Engineer: The target is a MEKHLA domain-containing protein from the Terrabacteria group, possibly just one domain of it.

Target sequence: MIIKLYLLDKIKPKITEISFMIPPVPDTNNQFYLGHINLLRQSYERLIGKTFGPKDLTGLSLAQAIYKAPYVVVSHSTEPDPVFNYANLTAQKLFEFPWAEFCQLPSRQSAEVPNQMERQQLLDTVTRKGFIENYQGIRIAKSGRRFWIKNVTVWNLYDTDGIYQGQGAIYSHWETIG

Starting antibody Fv, numbered sequentially along each chain: VH: QVQLVQSGAEVKKPGSSVKVSCKASGGSVSVNYVSWVRQAPGQGLEWMGWIFHKLRLTNYAQKFQGRVIITADESSNTAYMELNSLKSEDTAVYYCAKADEELLIELRGTFGPILSIWGQGTMVTVSS VL: DIVLTQTPLSLPVSLGDQASISCRSSQSLLNSDGNTYLHWYLQKPGQSPKLLIYKVSNRYSGVPDRFSGSGSGTDFTLKISRVEAEDLGVYFCSQVDSKNRVTFGAGTKLELK

In silico complex, binder last:
Amino acid sequence: MIIKLYLLDKIKPKITEISFMIPPVPDTNNQFYLGHINLLRQSYERLIGKTFGPKDLTGLSLAQAIYKAPYVVVSHSTEPDPVFNYANLTAQKLFEFPWAEFCQLPSRQSAEVPNQMERQQLLDTVTRKGFIENYQGIRIAKSGRRFWIKNVTVWNLYDTDGIYQGQGAIYSHWETIG
Amino acid sequence: QVQLVQSGAEVKKPGSSVKVSCKASGGSVSVNYVSWVRQAPGQGLEWMGWIFHKLRLTNYAQKFQGRVIITADESSNTAYMELNSLKSEDTAVYYCAKADEELLIELRGTFGPILSIWGQGTMVTVSS
Amino acid sequence: DIVLTQTPLSLPVSLGDQASISCRSSQSLLNSDGNTYLHWYLQKPGQSPKLLIYKVSNRYSGVPDRFSGSGSGTDFTLKISRVEAEDLGVYFCSQVDSKNRVTFGAGTKLELK
């Protein structure tokens, strides 16, 4: 990460040809990533049959409410070692990563090495079954602080053509481990 | 192992319809693509469409748009293909096919069906 | 729709020969995600098709290592390093496009001379 950012100044012609890859913080200029929030909601509701986020909100109001929600919403992309591509404010605070760092973080690194196999087995199960509810597990913040996430829902993301776009997670319970 | 078992052979008259079933003995027909592919005698493979039932999505090849209906029933773990207004050129073996679960895990980000599990095929003969 | 052109349509071989089958697409199969969704299937006489190779070069479980796939863009090749009797049949290439639709090549029949 740091090496990649450092090299941007040293190899400008090559980096200029490669689009800047860190997405800007969610705000009104990007509609709080409304397109992505719609992806999260549609996939959740189709696969699980329950409402994602505030029932009466759509559009910008929904995207802003999800970003500022008192619960965690995160998602990652489609690569074999996927990187987070969304984290709301509560997730950023809980994991101690601001948006720019969160969106460069491989999602496996949100778990300690001993727990990474269990996390991978969860994500493989979700890939195969579409979603899982009532999951719990141990995660780690940037500082090394360990915490238990509880009553977690994880689901696959599909666009309007049915093409896999990654996985999302939502939960409102966590406990710091002592 | 997942197996796909299809309904038996059918003989139909022109202008009628046929509905072929595809029952899975493991894995779900609802949580990923189930495709239908046909093969006329001595000819190659022709994709007809797929269903992703849980997402309520279907996709049909343009040639069959308006004549084919692909459905699934989650409780019986069975997919169906109905072809209407049959003509003699619809005489073919009809296959259902899907990806096995290990392949789905490996292929995160795939655009669509990779057909690693195939039914045995259903011969549909359209003749007067 | 994307058209896949296979050559040759018929490939006579002797057992032990190397065989090479071409699949050419009417447009690049490189997707915006960096993947190429080109697959190879074998249909033996009287059987359903079977997956051999997925995403250009990956052998499906149980497929012998004498099968290999390669290519990029519009040009793809399936090779069999030493043809065995069980390899005889019709080979189809297939692609999945950006609208999640499938097409097949017309097939290449691998048969004894």
């Amino acid at each position: 990460m740091i090496i990649k950012l450092y090299l941007l100044d040293k190899i400008k012609p090559k980096i200029t040809e490669i689009s800047f890859m860190i997405p800007p913080v969610p705000d009104t200029n990007n509609q709080f990533y409304l397109g992505h929030i719609n992806l999260l909601r549609q996939s959740y509701e189709r696969l699980i049959g329950k409402t994602f986020g505030p029932k009466d909100l759509t559009g910008l109001s929904l995207a802003q409410a999800i970003y500022k929600a008192p619960y965690v919403v995160v998602s990652h992309s489609t690569e074999p070692d996927p990187v987070f591509n969304y984290a709301n404010l509560t997730a950023q605070k809980l994991f101690e990563f601001p948006w720019a760092e969160f969106c460069q973080l491989p999602s496996r690194q949100s778990a300690e090495v001993p727990n990474q196999m269990e996390r991978q087995q969860l994500l493989d199960t979700v890939t195969r079954k579409g979603f899982i509810e009532n999951y719990q597990g141990i995660r780690i913040a940037k500082s090394g602080r360990r915490f238990w996430i509880k009553n977690v829902t994880v689901w696959n993301l599909y666009d309007t053509d049915g093409i896999y776009q990654g996985q999302g997670a939502i939960y409102s319970h966590w406990e710091t481990i002592g | 192992q997942v197996q796909l078992v299809q309904s038996g052979a059918e003989v139909k008259k022109p202008g009628s319809s046929v509905k072929v079933s595809c029952k899975a003995s493991g894995g779900s027909v609802s949580v990923n693509y189930v495709s239908w592919v046909r093969q006329a005698p001595g000819q190659g493979l022709e994709w007809m469409g797929w269903i992703f039932h849980k997402l309520r999505l279907t996709n049909y090849a343009q040639k069959f748009q308006g004549r084919v209906i692909i459905t699934a029933d989650e409780s019986s773990n069975t997919a169906y293909m109905e072809l209407n207004s049959l003509k003699s050129e619809d005489t073919a073996v009809y296959y259902c096919a899907k990806a096995d679960e290990e392949l789905l895990i490996e292929l995160r980000g795939t655009f669509g069906p990779i057909l690693s599990i195939w039914g045995q095929g259903t011969m549909v003969t359209v003749s007067s | 729709d994307i058209v896949l052109t296979q050559t040759p349509l018929s490939l006579p071989v002797s057992l032990g020969d190397q065989a090479s089958i071409s699949c050419r697409s009417s447009q690049s199969l490189l997707n915006s995600d960096g993947n190429t969704y080109l697959h190879w299937y074998l249909q033996k006489p009287g059987q359903s098709p079977k997956l051999l190779i997925y995403k250009v070069s990956n052998r499906y479980s149980g497929v012998p290592d004498r099968f290999s796939g390669s290519g990029s863009g519009t040009d793809f090749t399936l090779k069999i390093s030493r043809v065995e009797a069980e390899d005889l049949g019709v080979y189809f290439c297939s692609q999945v496009d950006s609208k999640n639709r499938v097409t097949f090549g017309a097939g290449t029949k691998l048969e004894l001379k």

Analyst: Every structure here is a computer model, and every binding outcome is a prediction drawn from those models.

Engineer: What does VH Y33K, in CDR-H1, do?

Analyst: It ranks about level with the start, which remains the baseline. The tyrosine hydrogen-bonds to the backbone of target G162, whereas the lysine only grazes target Y158. That bond appears to be dispensable.

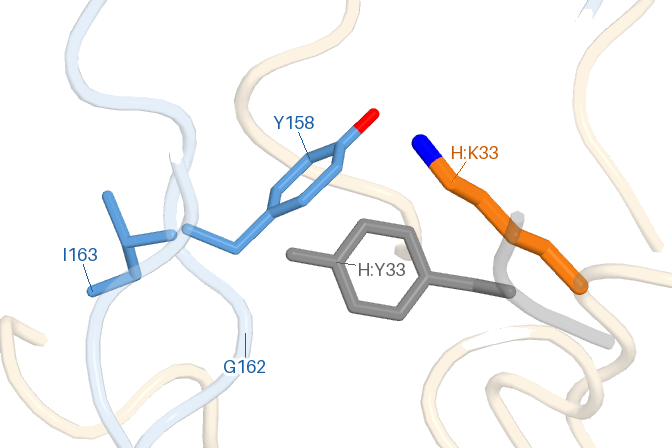
VH Y33K near target Y158, G162 and I163, with the old side chain gray, the new one orange and the target's residues blue. These views use one predicted model apiece and draw its polar contacts as dashes; the discussion ignores those that don't recur across predictions.

Engineer: And VH L55F, in CDR-H2?

Analyst: It is predicted to bind worse, so leucine stays. Leucine rests against target R46, L47 and Y158, and phenylalanine adds target S43. However, VH R56 now sits close to target R46, positive against positive, and VL N100 loses its hydrogen bond to the target D161 backbone and its contact with target I163. The rigid ring may be shifting the binder unfavorably.

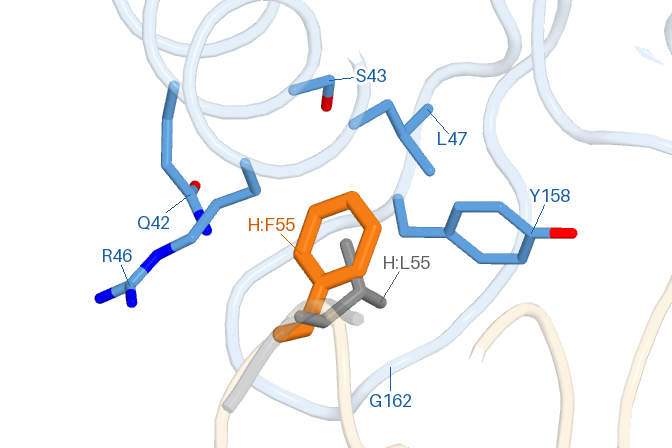
VH L55F beside target S43, R46, L47 and Y158.

Engineer: How about VH L104M+G109Y, both in CDR-H3?

Analyst: The calculation disfavors the pair, and the baseline holds. Methionine, like leucine, just brushes target T127. The glycine makes glancing contact with target T78 and Y164, while the tyrosine lies against target T127 and Y164. The loop may need glycine's flexibility, but the two mutations can't be judged separately.

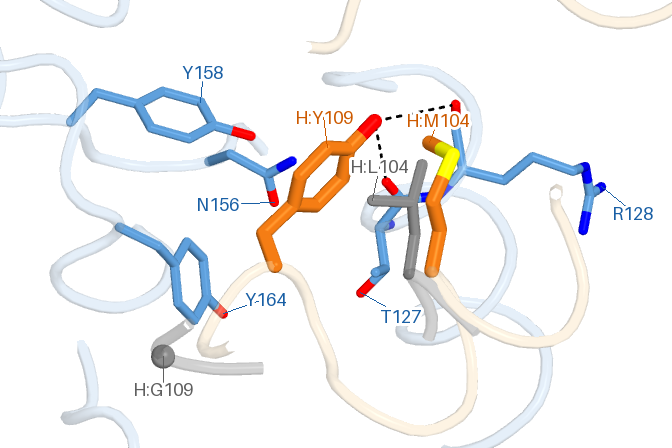
VH L104M+G109Y near target T127 and Y164, with the old binder laid onto the new pose.

Engineer: What happens with VH L55M?

Analyst: The modelled interaction gets stronger, making this the new baseline. Methionine keeps leucine's contacts with target R46, L47 and Y158, reaches target S43, and hydrogen-bonds to target R46 through its own backbone. Nearby, VH L57 settles against target T160. Phenylalanine also reaches S43, so that contact alone is unlikely to be the reason. A flexible, unbranched chain probably fits between the target's helix and strand more comfortably.

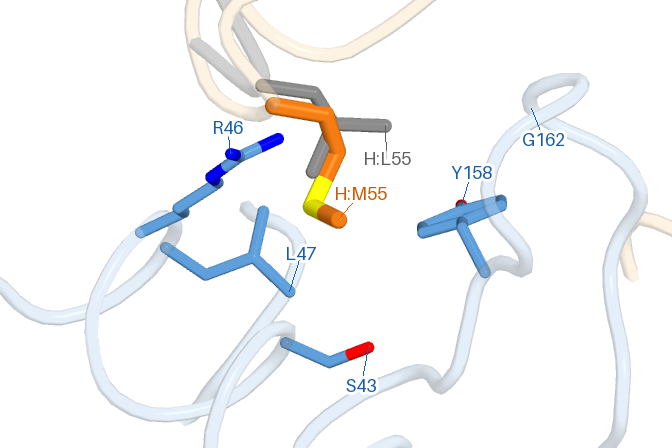
VH L55M among target S43, R46, L47 and Y158.

Engineer: Next is VH T110S+VL N100W.

Analyst: That brings a large predicted loss and is dropped. In the baseline, VH T110 lightly touches target T78 and Y164, and VL N100, in CDR-L3, hydrogen-bonds to the target D161 backbone and leans on target I163. The variant has no reliable modelled placement, so its contacts can't be read. A bulky tryptophan replacing a small polar partner of this loop is a plausible cause, though the serine may contribute.

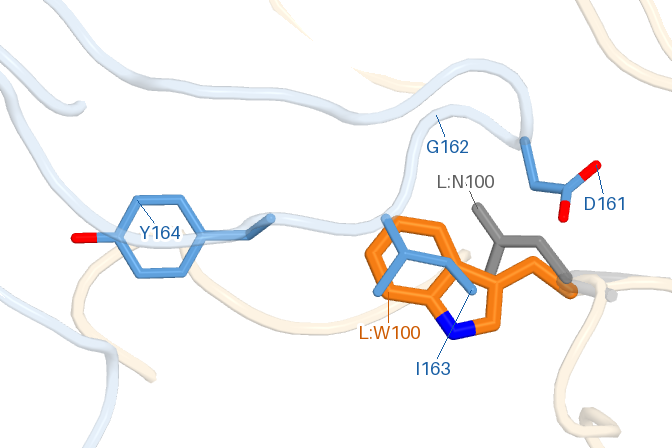
VL N100W near target D161 and I163, with the variant laid onto the earlier design's pose.

Engineer: What about VH L104F+VL K99Q?

Analyst: It ranks far lower, so neither mutation is kept. Phenylalanine presses more fully on target T127 than leucine does. But VL K99 has a salt bridge to target D161, and the neutral glutamine makes no lasting contact. VH V31 also comes away from target K129. Losing the lysine may matter, but this step doesn't isolate it.

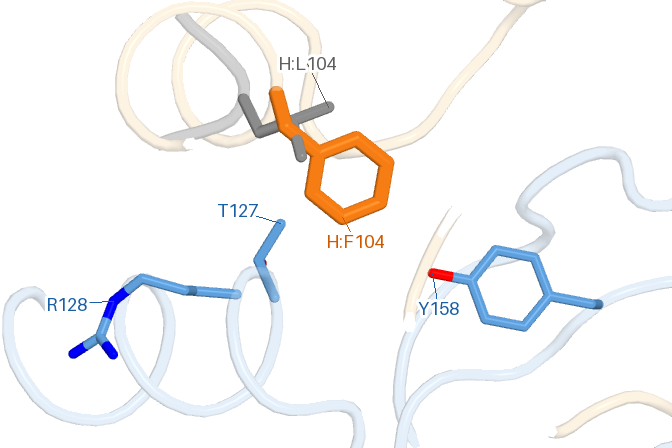
VH L104F beside target T127, R128 and Y158.

Engineer: And VH R56P, back in CDR-H2?

Analyst: It is predicted to bind much worse, and arginine stays. Proline removes the like-charge pairing with target R46 and makes no consistent contact itself. Meanwhile its neighbor, VH M55, loses target S43 and L47. Proline restricts the backbone and lacks an amide hydrogen, so it probably distorts the loop that positions the methionine.

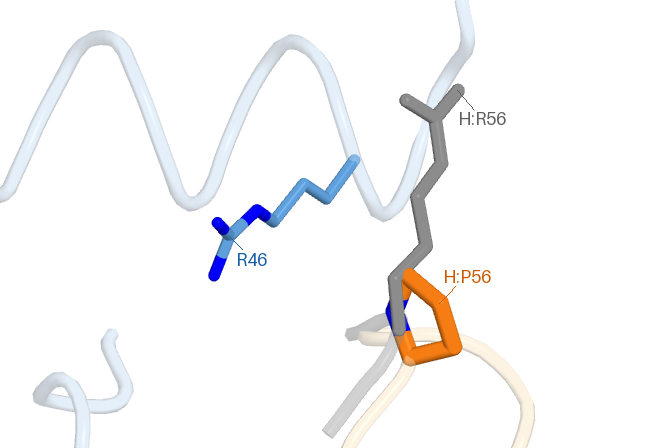
VH R56P near target R46.

Engineer: What does adding a hydroxyl with VH F52Y do?

Analyst: The modelled interaction gets weaker, leaving the baseline in place. Tyrosine retains phenylalanine's packing against target Y158 and adds a hydrogen bond to it. VL N100 gains a bond to the target G162 backbone, while VH V31 loses target K129. These contacts don't clearly explain the result, although burying a hydroxyl can cost more than its hydrogen bond returns.

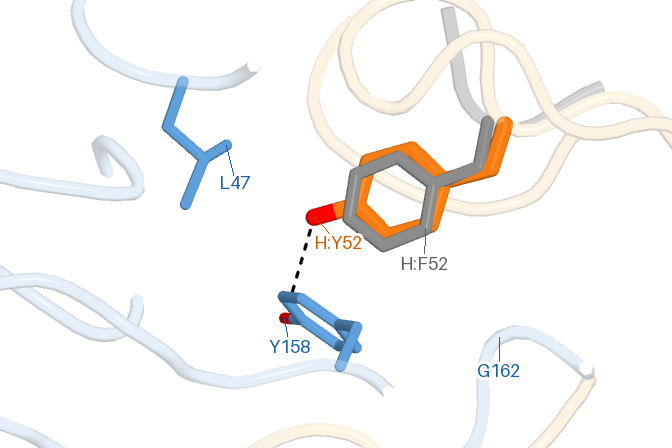
VH F52Y near target L47, Y158 and G162.

Engineer: How does VH Y33K+T110R fare?

Analyst: It is a predicted gain, and both mutations enter the baseline. Where threonine only skims target T78 and Y164, arginine hydrogen-bonds to the T78 backbone and lies along Y164. Its long chain and charged tip suit an aromatic ring beside a backbone oxygen. VH K33 again gives up target G162 for a faint touch on target Y158. The VH V31 contact with target K129 and the VL K99 salt bridge to target D161 also go. Since Y33K alone is neutral in the starting design, arginine is the likelier source of the gain, though it is never tested alone.

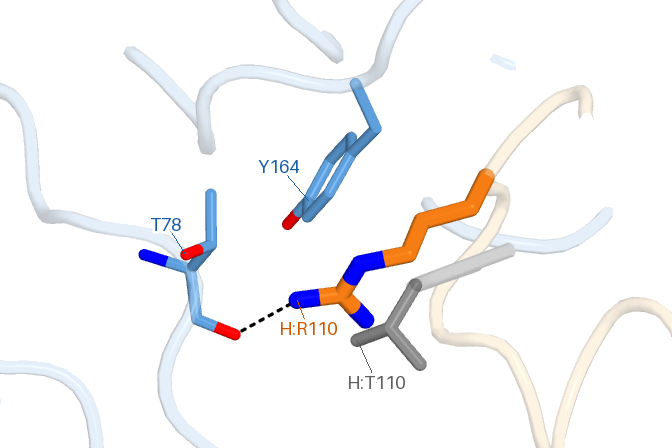
VH T110R beside target T78 and Y164.

Engineer: What about VH L57F, in CDR-H2?

Analyst: This one ranks lower and isn't carried forward. Leucine sits against target T160, while phenylalanine spreads over target D159, T160 and G162. The wider contact doesn't account for a loss, but this polar, acidic loop may be a poor home for a large hydrophobic ring.

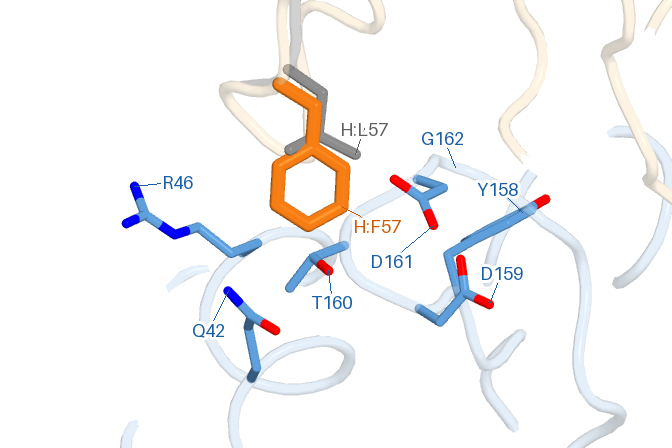
VH L57F against target D159, T160 and G162.

Engineer: And VL K99N?

Analyst: The calculation disfavors it, so lysine remains. Even without its salt bridge, the lysine lies against target D161, whereas the shorter asparagine scarcely reaches target D161 and I163. Length, or a positive charge near the acidic loop, probably helps here.

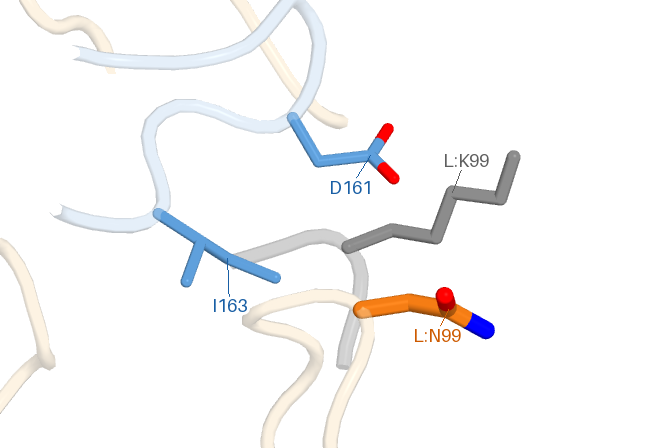
VL K99N near target D161 and I163.

Engineer: What comes of VH I105L, in CDR-H3?

Analyst: The prediction is essentially unchanged, and so is the baseline. Isoleucine by now only grazes target T127, while leucine nestles against D124 and T127 on that target helix. Moving the side chain's branch point gives closer contact without a clear benefit.

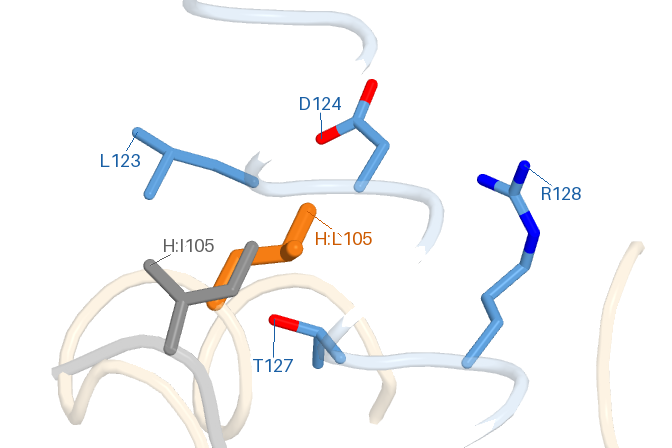
VH I105L beside target D124 and T127.

Engineer: And VH F52I?

Analyst: It is predicted to bind far worse, so phenylalanine stays. Isoleucine contacts target G162 instead of target Y158, and VH L57 slips off target T160. A flat ring seems to be needed against Y158, and the tyrosine result suggests it should be a nonpolar one.

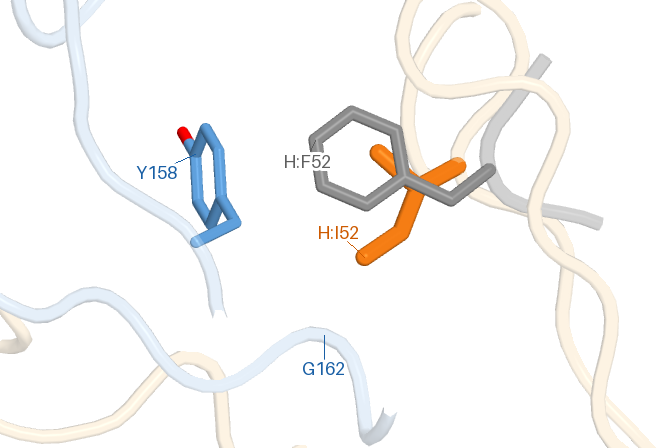
VH F52I near target Y158 and G162.

Engineer: What about VH F52V+R110Q?

Analyst: The pair ranks far below the baseline and is discarded. It replaces both the ring against target Y158 and the arginine that engages target T78 and Y164. The model can't place this variant with confidence, so there are no new contacts to interpret. Given the isoleucine result, valine could be enough to explain the loss, and glutamine's share is unknown.

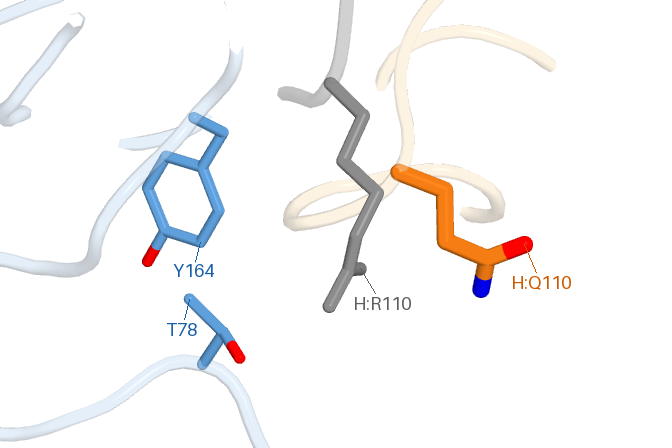
VH R110Q near target T78 and Y164, with the variant laid onto the earlier design's pose.

Engineer: How does VH I105L+VL L38R do?

Analyst: It is favored by the calculation and becomes the baseline. VH L105 again turns a light touch on target T127 into packing against target D124 and T127. VL position 38, in CDR-L1, has no persistent target contact as either leucine or arginine. Because I105L alone is neutral on the same baseline, the arginine appears to make the difference, by itself or together with the leucine. The contacts don't show how.

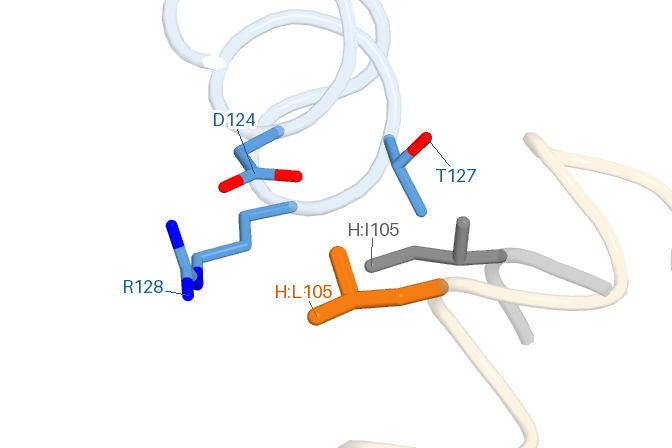
VH I105L near target D124, T127 and R128.

Engineer: And VL S32P+K99S?

Analyst: It ranks about the same, so the baseline stands. In CDR-L1, serine's hydrogen bond to target Q165 gives way to proline resting on target I163. At VL 99, serine only brushes target D161, where lysine makes fuller contact. VH L105 also picks up target R128. Gains and losses may cancel, so this doesn't show that the lysine can be replaced on its own without cost.

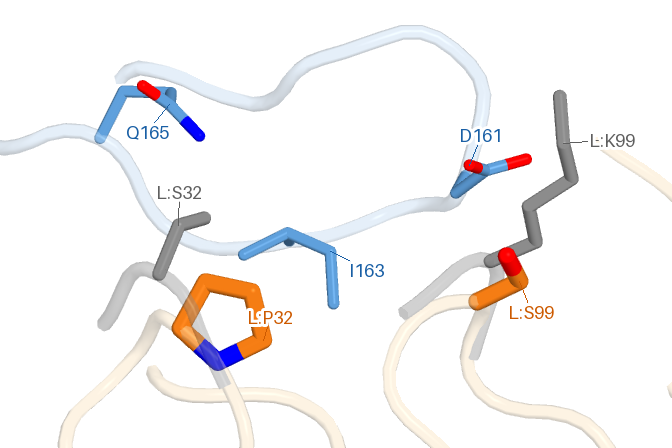
VL S32P+K99S near target D161, I163 and Q165.

Engineer: Which design comes out best overall?

Analyst: The one carrying VH Y33K+L55M+I105L+T110R and VL L38R. It is predicted to bind far better than the start, and its interface is modelled with confidence.

Final sequence: VH: QVQLVQSGAEVKKPGSSVKVSCKASGGSVSVNKVSWVRQAPGQGLEWMGWIFHKMRLTNYAQKFQGRVIITADESSNTAYMELNSLKSEDTAVYYCAKADEELLLELRGRFGPILSIWGQGTMVTVSS VL: DIVLTQTPLSLPVSLGDQASISCRSSQSLLNSDGNTYRHWYLQKPGQSPKLLIYKVSNRYSGVPDRFSGSGSGTDFTLKISRVEAEDLGVYFCSQVDSKNRVTFGAGTKLELK

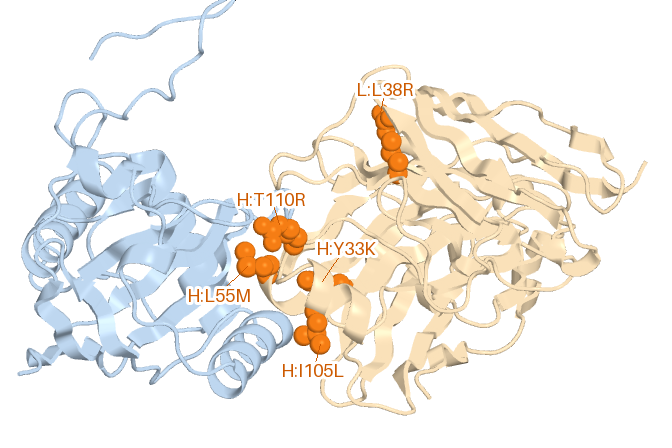
The whole final complex, with the target pale blue, the binder pale orange and the side chains that differ from the start as orange spheres.

Engineer: So what does this target want from a binder?

Analyst: The predictions favor a nonpolar aromatic ring at VH 52 against target Y158, and a flexible hydrophobic chain at VH 55 against target S43, R46, L47 and Y158. They also appear to favor arginine at VH 110, reaching target T78 and Y164.

Along the target loop from T160 to I163, the best model has leucine at VH 57, lysine at VL 99 and a small, hydrogen-bonding asparagine at VL 100. On the helix spanning target D124 to R128, it has an aliphatic residue at VH 105 and a salt bridge from VH E101 to R128. Arginine at VL 38 seems to help indirectly.

The calculation disfavors phenylalanine at VH 55 or 57, proline at VH 56, tyrosine or a branched aliphatic residue at VH 52, and asparagine at VL 99. Large rings at VH 104, VH 109 and VL 100 are suspect too, though they are tested only in pairs. Extra contact alone doesn't predict a gain, and side chains that fit without displacing their neighbors tend to fare better.